The target was a HEPN domain-containing protein from Dehalococcoides.

Target sequence: MDLKNLLNDGRIKEHTPSKQEIKQLLAVFDRDITDAQIEILSTDRKFSTAYNAALTIARIALVSSGYRITGEGSHYWTIQALTFILPLDTSMIRKFDKFRQKRNISGYEMTGMISEQDTKEMIDLAREIHSVVLKWLSENHPEFI

Starting minibinder sequence: GLTEEEQSVALFNAARARLAYRAAEPNSREGRRKRREFRRAMKAAGFRDERDLLQFLDDDDAQ

The predicted pose of the binder on its target:
Amino acid sequence: MDLKNLLNDGRIKEHTPSKQEIKQLLAVFDRDITDAQIEILSTDRKFSTAYNAALTIARIALVSSGYRITGEGSHYWTIQALTFILPLDTSMIRKFDKFRQKRNISGYEMTGMISEQDTKEMIDLAREIHSVVLKWLSENHPEFI
Amino acid sequence: GLTEEEQSVALFNAARARLAYRAAEPNSREGRRKRREFRRAMKAAGFRDERDLLQFLDDDDAQ
Repeated sequence: MDLKNLLNDGRIKEHTPSKQEIKQLLAVFDRDITDAQIEILSTDRKFSTAYNAALTIARIALVSSGYRITGEGSHYWTIQALTFILPLDTSMIRKFDKFRQKRNISGYEMTGMISEQDTKEMIDLAREIHSVVLKWLSENHPEFI
Repeated sequence: GLTEEEQSVALFNAARARLAYRAAEPNSREGRRKRREFRRAMKAAGFRDERDLLQFLDDDDAQ
């Protein structure tokens, strides 16, 4: 299956990217990944901030490929769509989705559900995806960097 | 039970089958077939009904 097949339900729509949009998203990632490492923030706050950073960098890959995702399950589909765009290991995609699931549950029982190890892994994953996306951009969409 | 890998595959199959049934003409032969395929995939993924699946896939838009 590819991204075209996902267009049937309107979950993924065509999008015309701009350099300014990509630069703004990259700046958001840089801010969030820095904020996620502020020592005095709670573990849950660091995790949520790093998760948002990872989602932002995933959105860069989609937007640069000419797509955007809307509607129900947009985080889920954003994460799955990376398998069609980036050379990521399937274990990384599964880990990213497991963290999405943890974040979704957090609205009710955030305390005690997110460990220091979870947060470290979320930060590491966000950085790893960011590195892959930057390399992919330089090779496939140098006009945006 | 299913491994984490098997659960991830089952979830993807159910989510994709939902897209397919939603795109098909309701009340058509193909639409009814896609709905049955979705129901089977959804139950294989461990969801009782479509609402349970959607809640599991649902986003948090807080920012």

Nothing here was measured; every structure and every effect on binding is a computed prediction.

The first step combined A15V and R16L in the binder's helix 1, where A15 had rested against target Y76 and W77, and R16 against target M1. After these edits, the binder was predicted to bind more loosely, and the starting design remained the baseline. The variant could not be placed reliably on the target, and neither edit could be singled out as the cause.

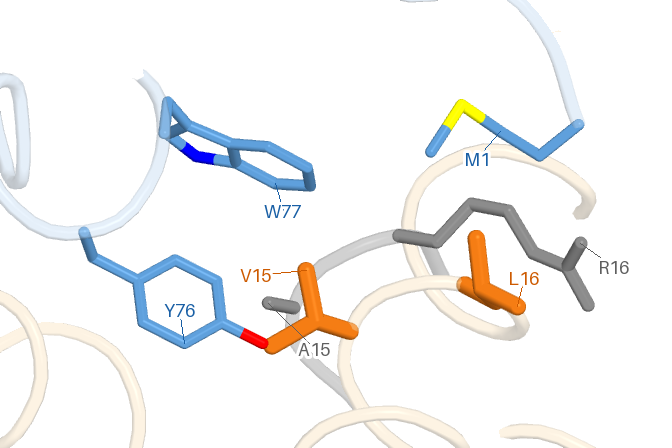
A15V and R16L beside target M1, Y76 and W77, with old side chains in gray, new ones in orange and target residues in blue. Each close-up shows one of several predicted models, with close polar atoms joined by dashes; a bond that most other predictions lack is treated as absent in the text.

A15F changed only the alanine facing target Y76 and W77. Once it was introduced, the design became a weaker binder in the prediction. No dependable pose emerged, but a phenyl ring plausibly needed more room than the two aromatics left.

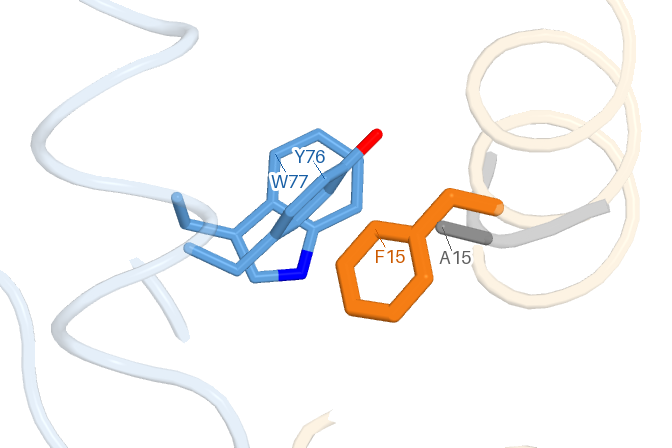
A15F overlaid on the baseline pose, with target Y76 and W77.

R16V and L57A replaced the helix 1 arginine touching target M1 and the helix 3 leucine touching target Y76. The variant's predicted affinity came out far behind the baseline's. Its placement was uncertain. Both edits shortened a contacting side chain, so either could have been responsible.

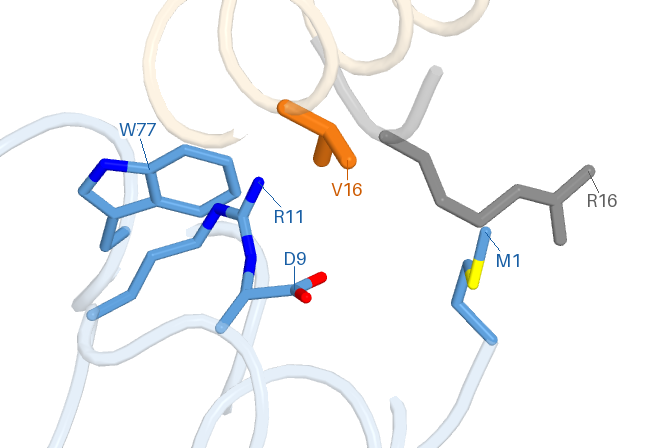
R16V with target M1, D9, R11 and W77.

L19D altered a helix 1 leucine that had lain against target R11 and W77. The variant was predicted to engage the target more strongly than the baseline did, and became the new baseline. D19 formed a salt bridge with target R11, suggesting that a carboxylate suited this positive neighbor better than a hydrocarbon. The pose also shifted: binder E4 paired with target R94 as binder S8 left it, binder F12 traded target Q80 for N5, and binder A15 lost target Y76.

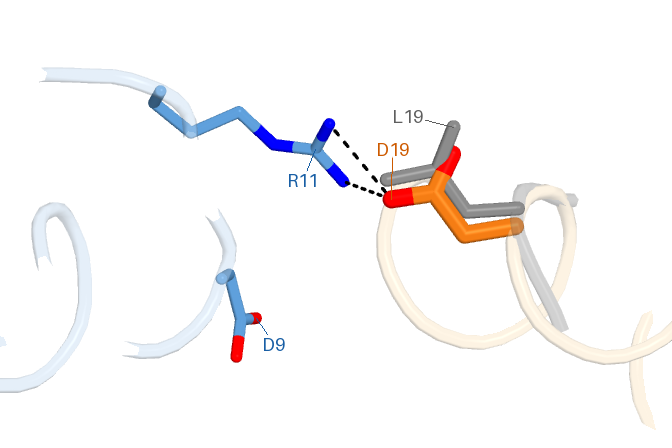
L19D with target D9 and R11, the old binder overlaid on the new pose.

The next step paired R18K with F56L. In helix 1, R18 had formed a salt bridge with target E72. In helix 3, F56 had contacted target Y76, R100 and Q101, with backbone hydrogen bonds to R100 and N104. Together, the edits pushed predicted binding sharply downward. No trustworthy pose was found. Lysine kept the charge with less reach, and leucine lacked the broad ring; either difference may have mattered.

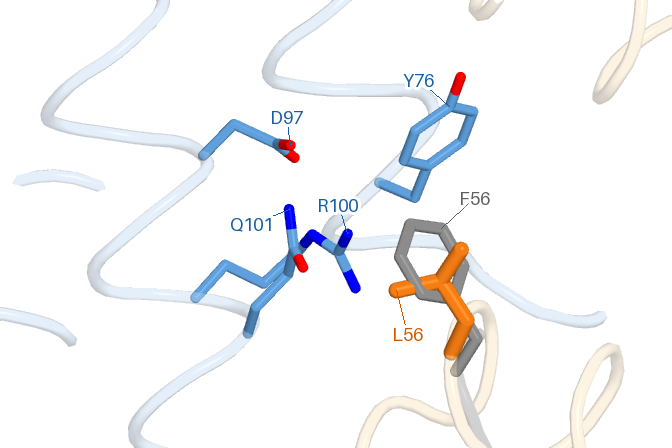
F56L with target Y76, D97, R100 and Q101.

A20Q lengthened a helix 1 residue that had made no lasting contact with the target. The binder bearing it was predicted to engage the target about as tightly as the baseline did, and the edit was not kept. The glutamine found no stable partner either, which probably explained the lack of effect.

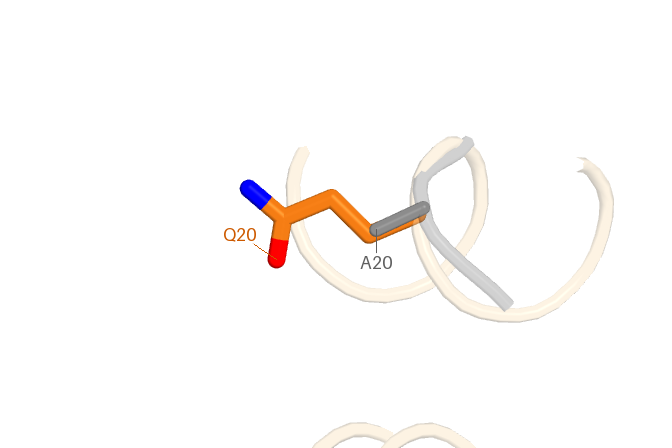
A20Q, with no target residue near enough to be drawn.

L11D and D58Q came together. L11, in helix 1, had leaned on target Y76, while D58, in the loop after helix 3, had made a backbone hydrogen bond to target N104. After these edits, the binder was expected to bind tighter, and both joined L19D in the baseline. D11 only grazed target Y76, and Q58 kept the backbone bond. Binder S8 replaced E4 against target R94, and binder F12 left target N5 and regained Q80 and a backbone hydrogen bond to Y76. This reseating may have helped, but the contacts did not reveal which edit mattered.

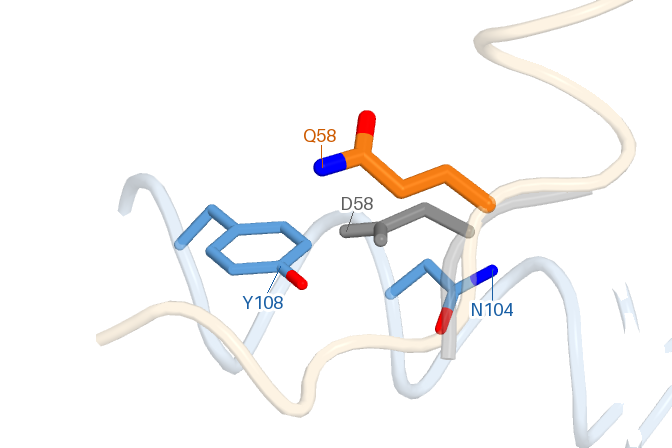
D58Q with target N104 and Y108.

F12L changed the helix 1 phenylalanine that had nestled among target M1, W77, Q80 and F84 and made the backbone bond to Y76. With this edit, the design became a much weaker binder in the prediction. L12 touched target M1, Y76 and W77 but reached neither Q80 nor F84, suggesting that leucine could not fill the ring's space. Like charges also drew close: binder R18 to target R11, and binder D19 to target D9.

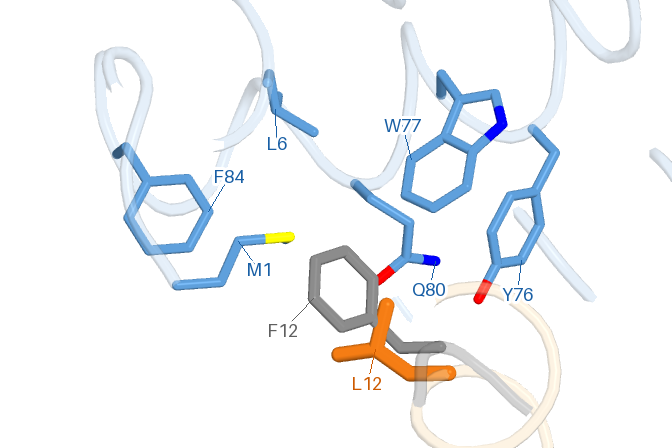
F12L among target M1, L6, Y76, W77, Q80 and F84.

F12V put a smaller, branched side chain in place of the same ring, amid target M1, W77, Q80 and F84. Set against the baseline, its computed affinity came out far behind. There was no reliable pose to inspect, but as with leucine, hydrophobic character alone seemed insufficient.

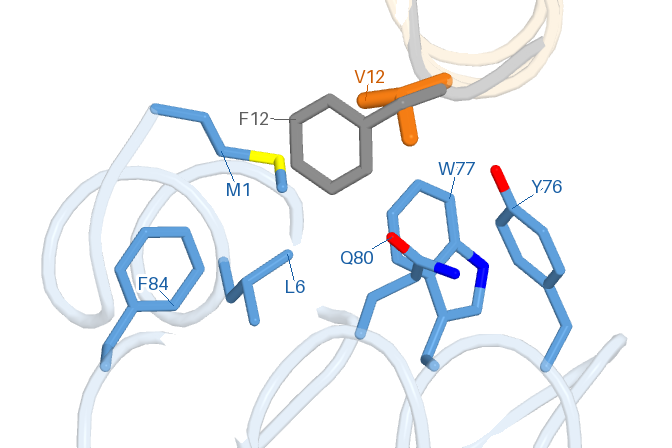
F12V among target M1, L6, Y76, W77, Q80 and F84.

Q58L edited the binder loop residue whose backbone had bonded to target N104. The variant was predicted to engage the target about as strongly as the baseline did, so Q58 stayed. L58 preserved that bond and added contact with target E72, while binder E4 formed a salt bridge with target R94. A bond made through the backbone could presumably be supplied by either residue, and the added contacts brought no evident benefit.

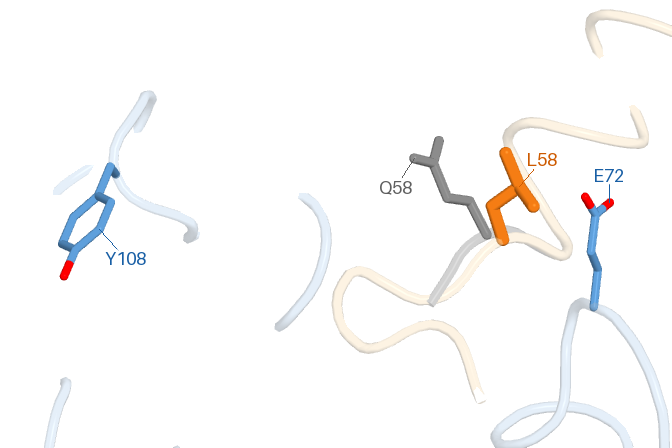
Q58L with target E72 and Y108.

A15I and L57Y enlarged two binder residues that had touched target Y76, with A15 also meeting target W77. The pair pushed predicted binding downward. In a shifted pose, I15 touched only target Y76. Y57 lay against target E72, G73, Y76 and W77 and hydrogen-bonded to R11, W77 and the E72 backbone. Binder F12, however, lost target Q80, F84 and its bond to Y76. Unseating that ring may have cost more than the tyrosine gained, though the two edits were not tested apart.

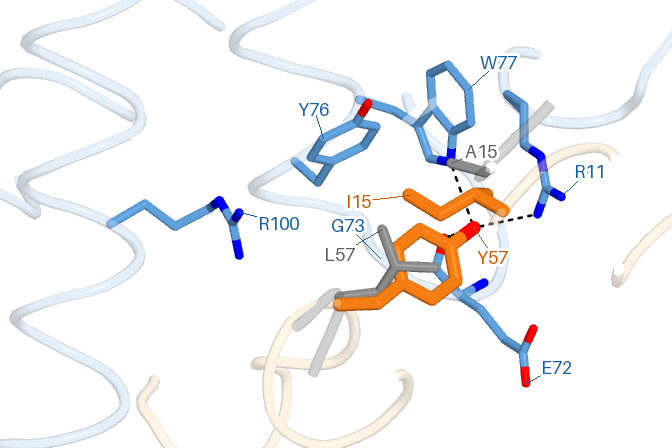
L57Y and A15I with target R11, E72, G73, Y76, W77 and R100.

A20Q was tried again, now alongside D11 and Q58 in the binder, where A20 still had no regular target partner. The binder bearing it was predicted to engage the target more tightly than the baseline did, and the edit was carried forward. This time Q20 hydrogen-bonded to target D9, and binder D60 gained a backbone hydrogen bond to target N104. The intervening edits may have positioned helix 1 so that the amide could reach the target aspartate, which would explain why one substitution gave two different results.

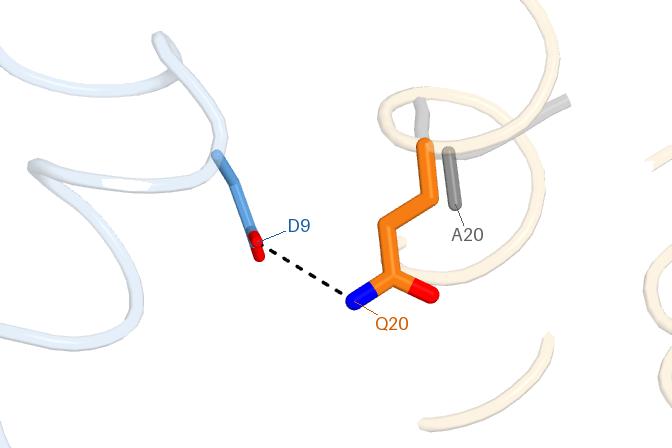
A20Q with target D9.

F12H and Q55N changed the binder ring lying against target M1, W77, Q80 and F84, and a helix 3 glutamine with no persistent target contact. After these edits, the binder was predicted to bind far more loosely. It could not be placed with confidence. The smaller, more polar histidine was the likelier cause given the other F12 variants, although Q55N could not be excluded.

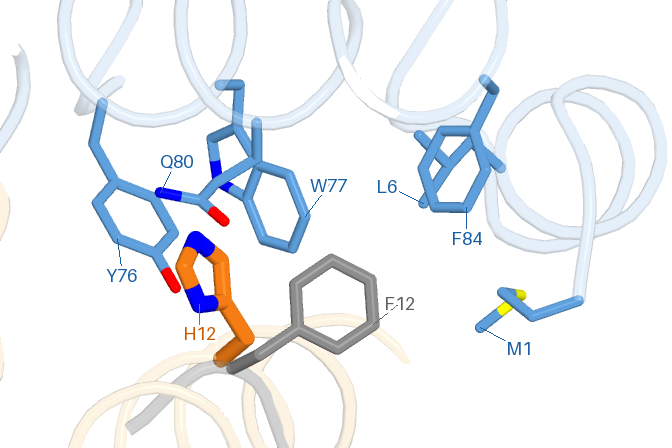
F12H overlaid on the baseline pose, with target M1, L6, Y76, W77, Q80 and F84.

D59H replaced a binder loop aspartate that had sat against target G73, S74 and H75, hydrogen-bonding to the S74 side chain and the backbones of S74 and H75. Once it was introduced, the design was predicted to be a far weaker binder. H59 held no consistent contact, and binder R18 came near the like-charged target R11. A compact carboxylate suits the exposed backbone NH groups at the start of a helix, and histidine probably could not copy that arrangement.

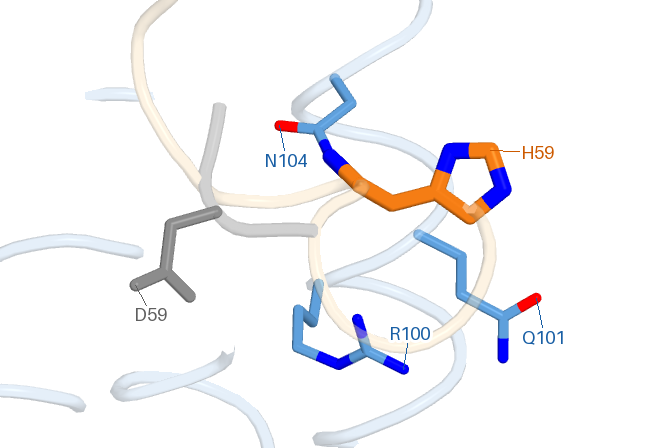
D59H with target R100, Q101 and N104, the old binder overlaid on the new pose.

R16N shortened the helix 1 arginine, which in this baseline had touched target M1 and formed a salt bridge with target D9. The variant's modelled affinity fell far behind the baseline's. No clear pose resulted, but asparagine presumably lacked both the reach and the positive charge that those contacts required.

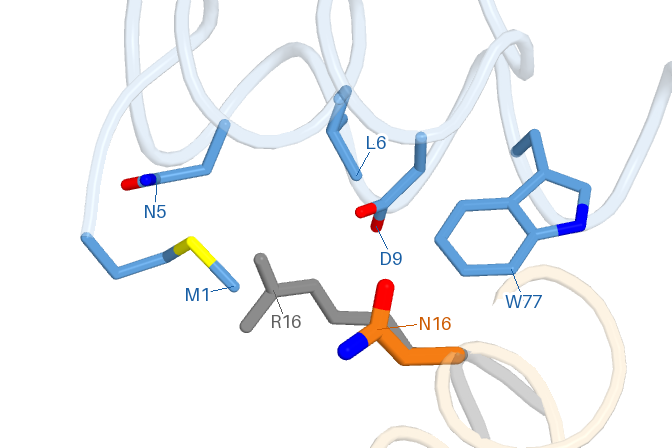
R16N overlaid on the baseline pose, with target M1, N5, L6, D9 and W77.

L57N put an amide where the helix 3 leucine had rested on target Y76. This variant was predicted to engage the target much less strongly than the baseline did. Its pose was unresolved. A polar side chain was probably a poor substitute for nonpolar surface against the tyrosine ring.

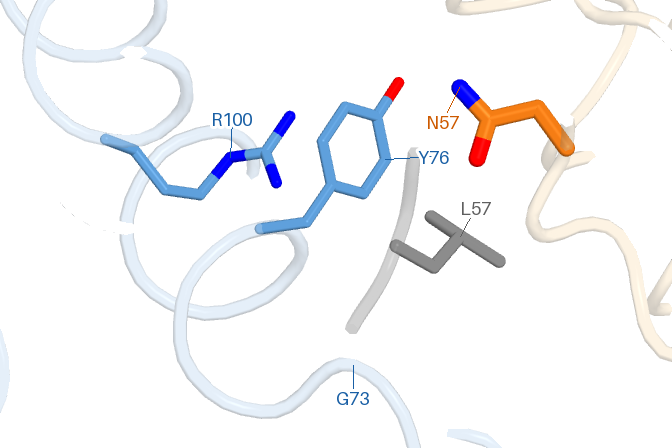
L57N overlaid on the baseline pose, with target G73, Y76 and R100.

D19N exchanged the helix 1 aspartate paired with target R11 for a neutral residue of similar shape. The edit moved predicted binding downward. N19 touched target D9 and made no salt bridge, and binder Q20 lost its hydrogen bond to that aspartate. Together with the earlier leucine, this pointed to negative charge as the useful feature at position 19.

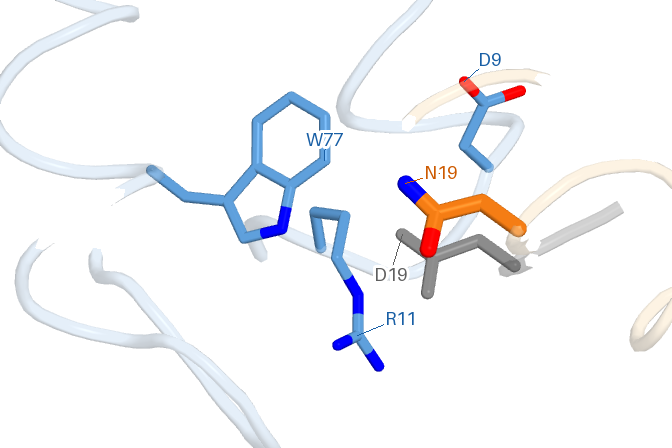
D19N with target D9, R11 and W77.

D60K reversed the charge of a binder loop residue that had formed a salt bridge with target R103 and a backbone hydrogen bond to target N104. The binder bearing it was expected to engage the target far less tightly than the baseline did. No credible pose was obtained, but lysine likely turned the attraction to target R103 into repulsion.

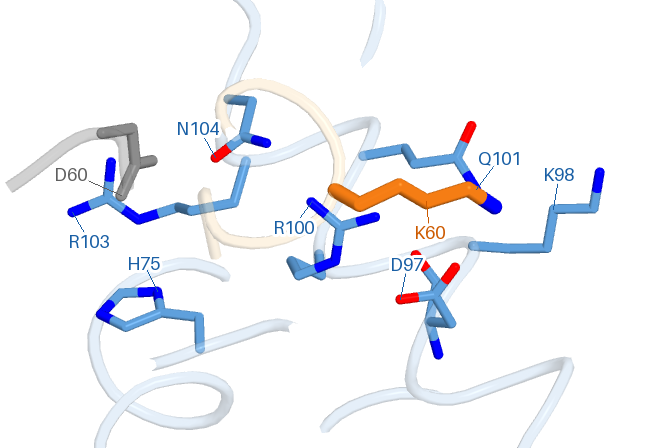
D60K overlaid on the baseline pose, with target residues including H75, R100, R103 and N104.

The best design overall carried L11D, L19D, A20Q and D58Q. It was predicted to bind far better than the starting design, and its interface was modelled with confidence.

Final sequence: GLTEEEQSVADFNAARARDQYRAAEPNSREGRRKRREFRRAMKAAGFRDERDLLQFLQDDDAQ

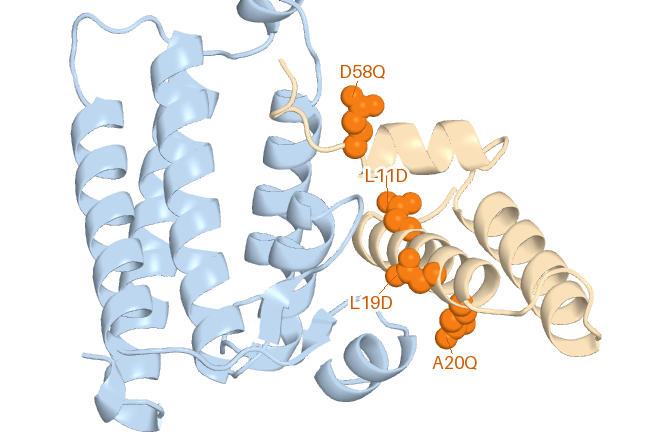
The whole final complex, with the target in pale blue, the binder in pale orange and side chains that differ from the start as orange spheres.

At the core of the interface, the predictions favored a close nonpolar fit around target Y76 and W77. On the binder this meant phenylalanine at 12, reaching on to target Q80 and F84, a small alanine at 15 and leucine at 57. Binder F56 lay alongside, and binder R18 paired with target E72, although these two were only tested together.

Around that core, the predictions favored complementary charges and hydrogen bonds: binder R16 and Q20 for target D9, binder D19 for target R11, binder D59 for the target helix beginning at S74 and H75, and binder D60 for target R103. Binder position 58, which bonded through its backbone, accepted glutamine and leucine about equally.

The predictions argued against shrinking binder residue 12, enlarging 15, shortening 16, making 57 small and polar, or giving up the carboxylates at 19, 59 and 60. Extra contacts did not by themselves improve predicted binding, so each was best judged alongside whatever it displaced.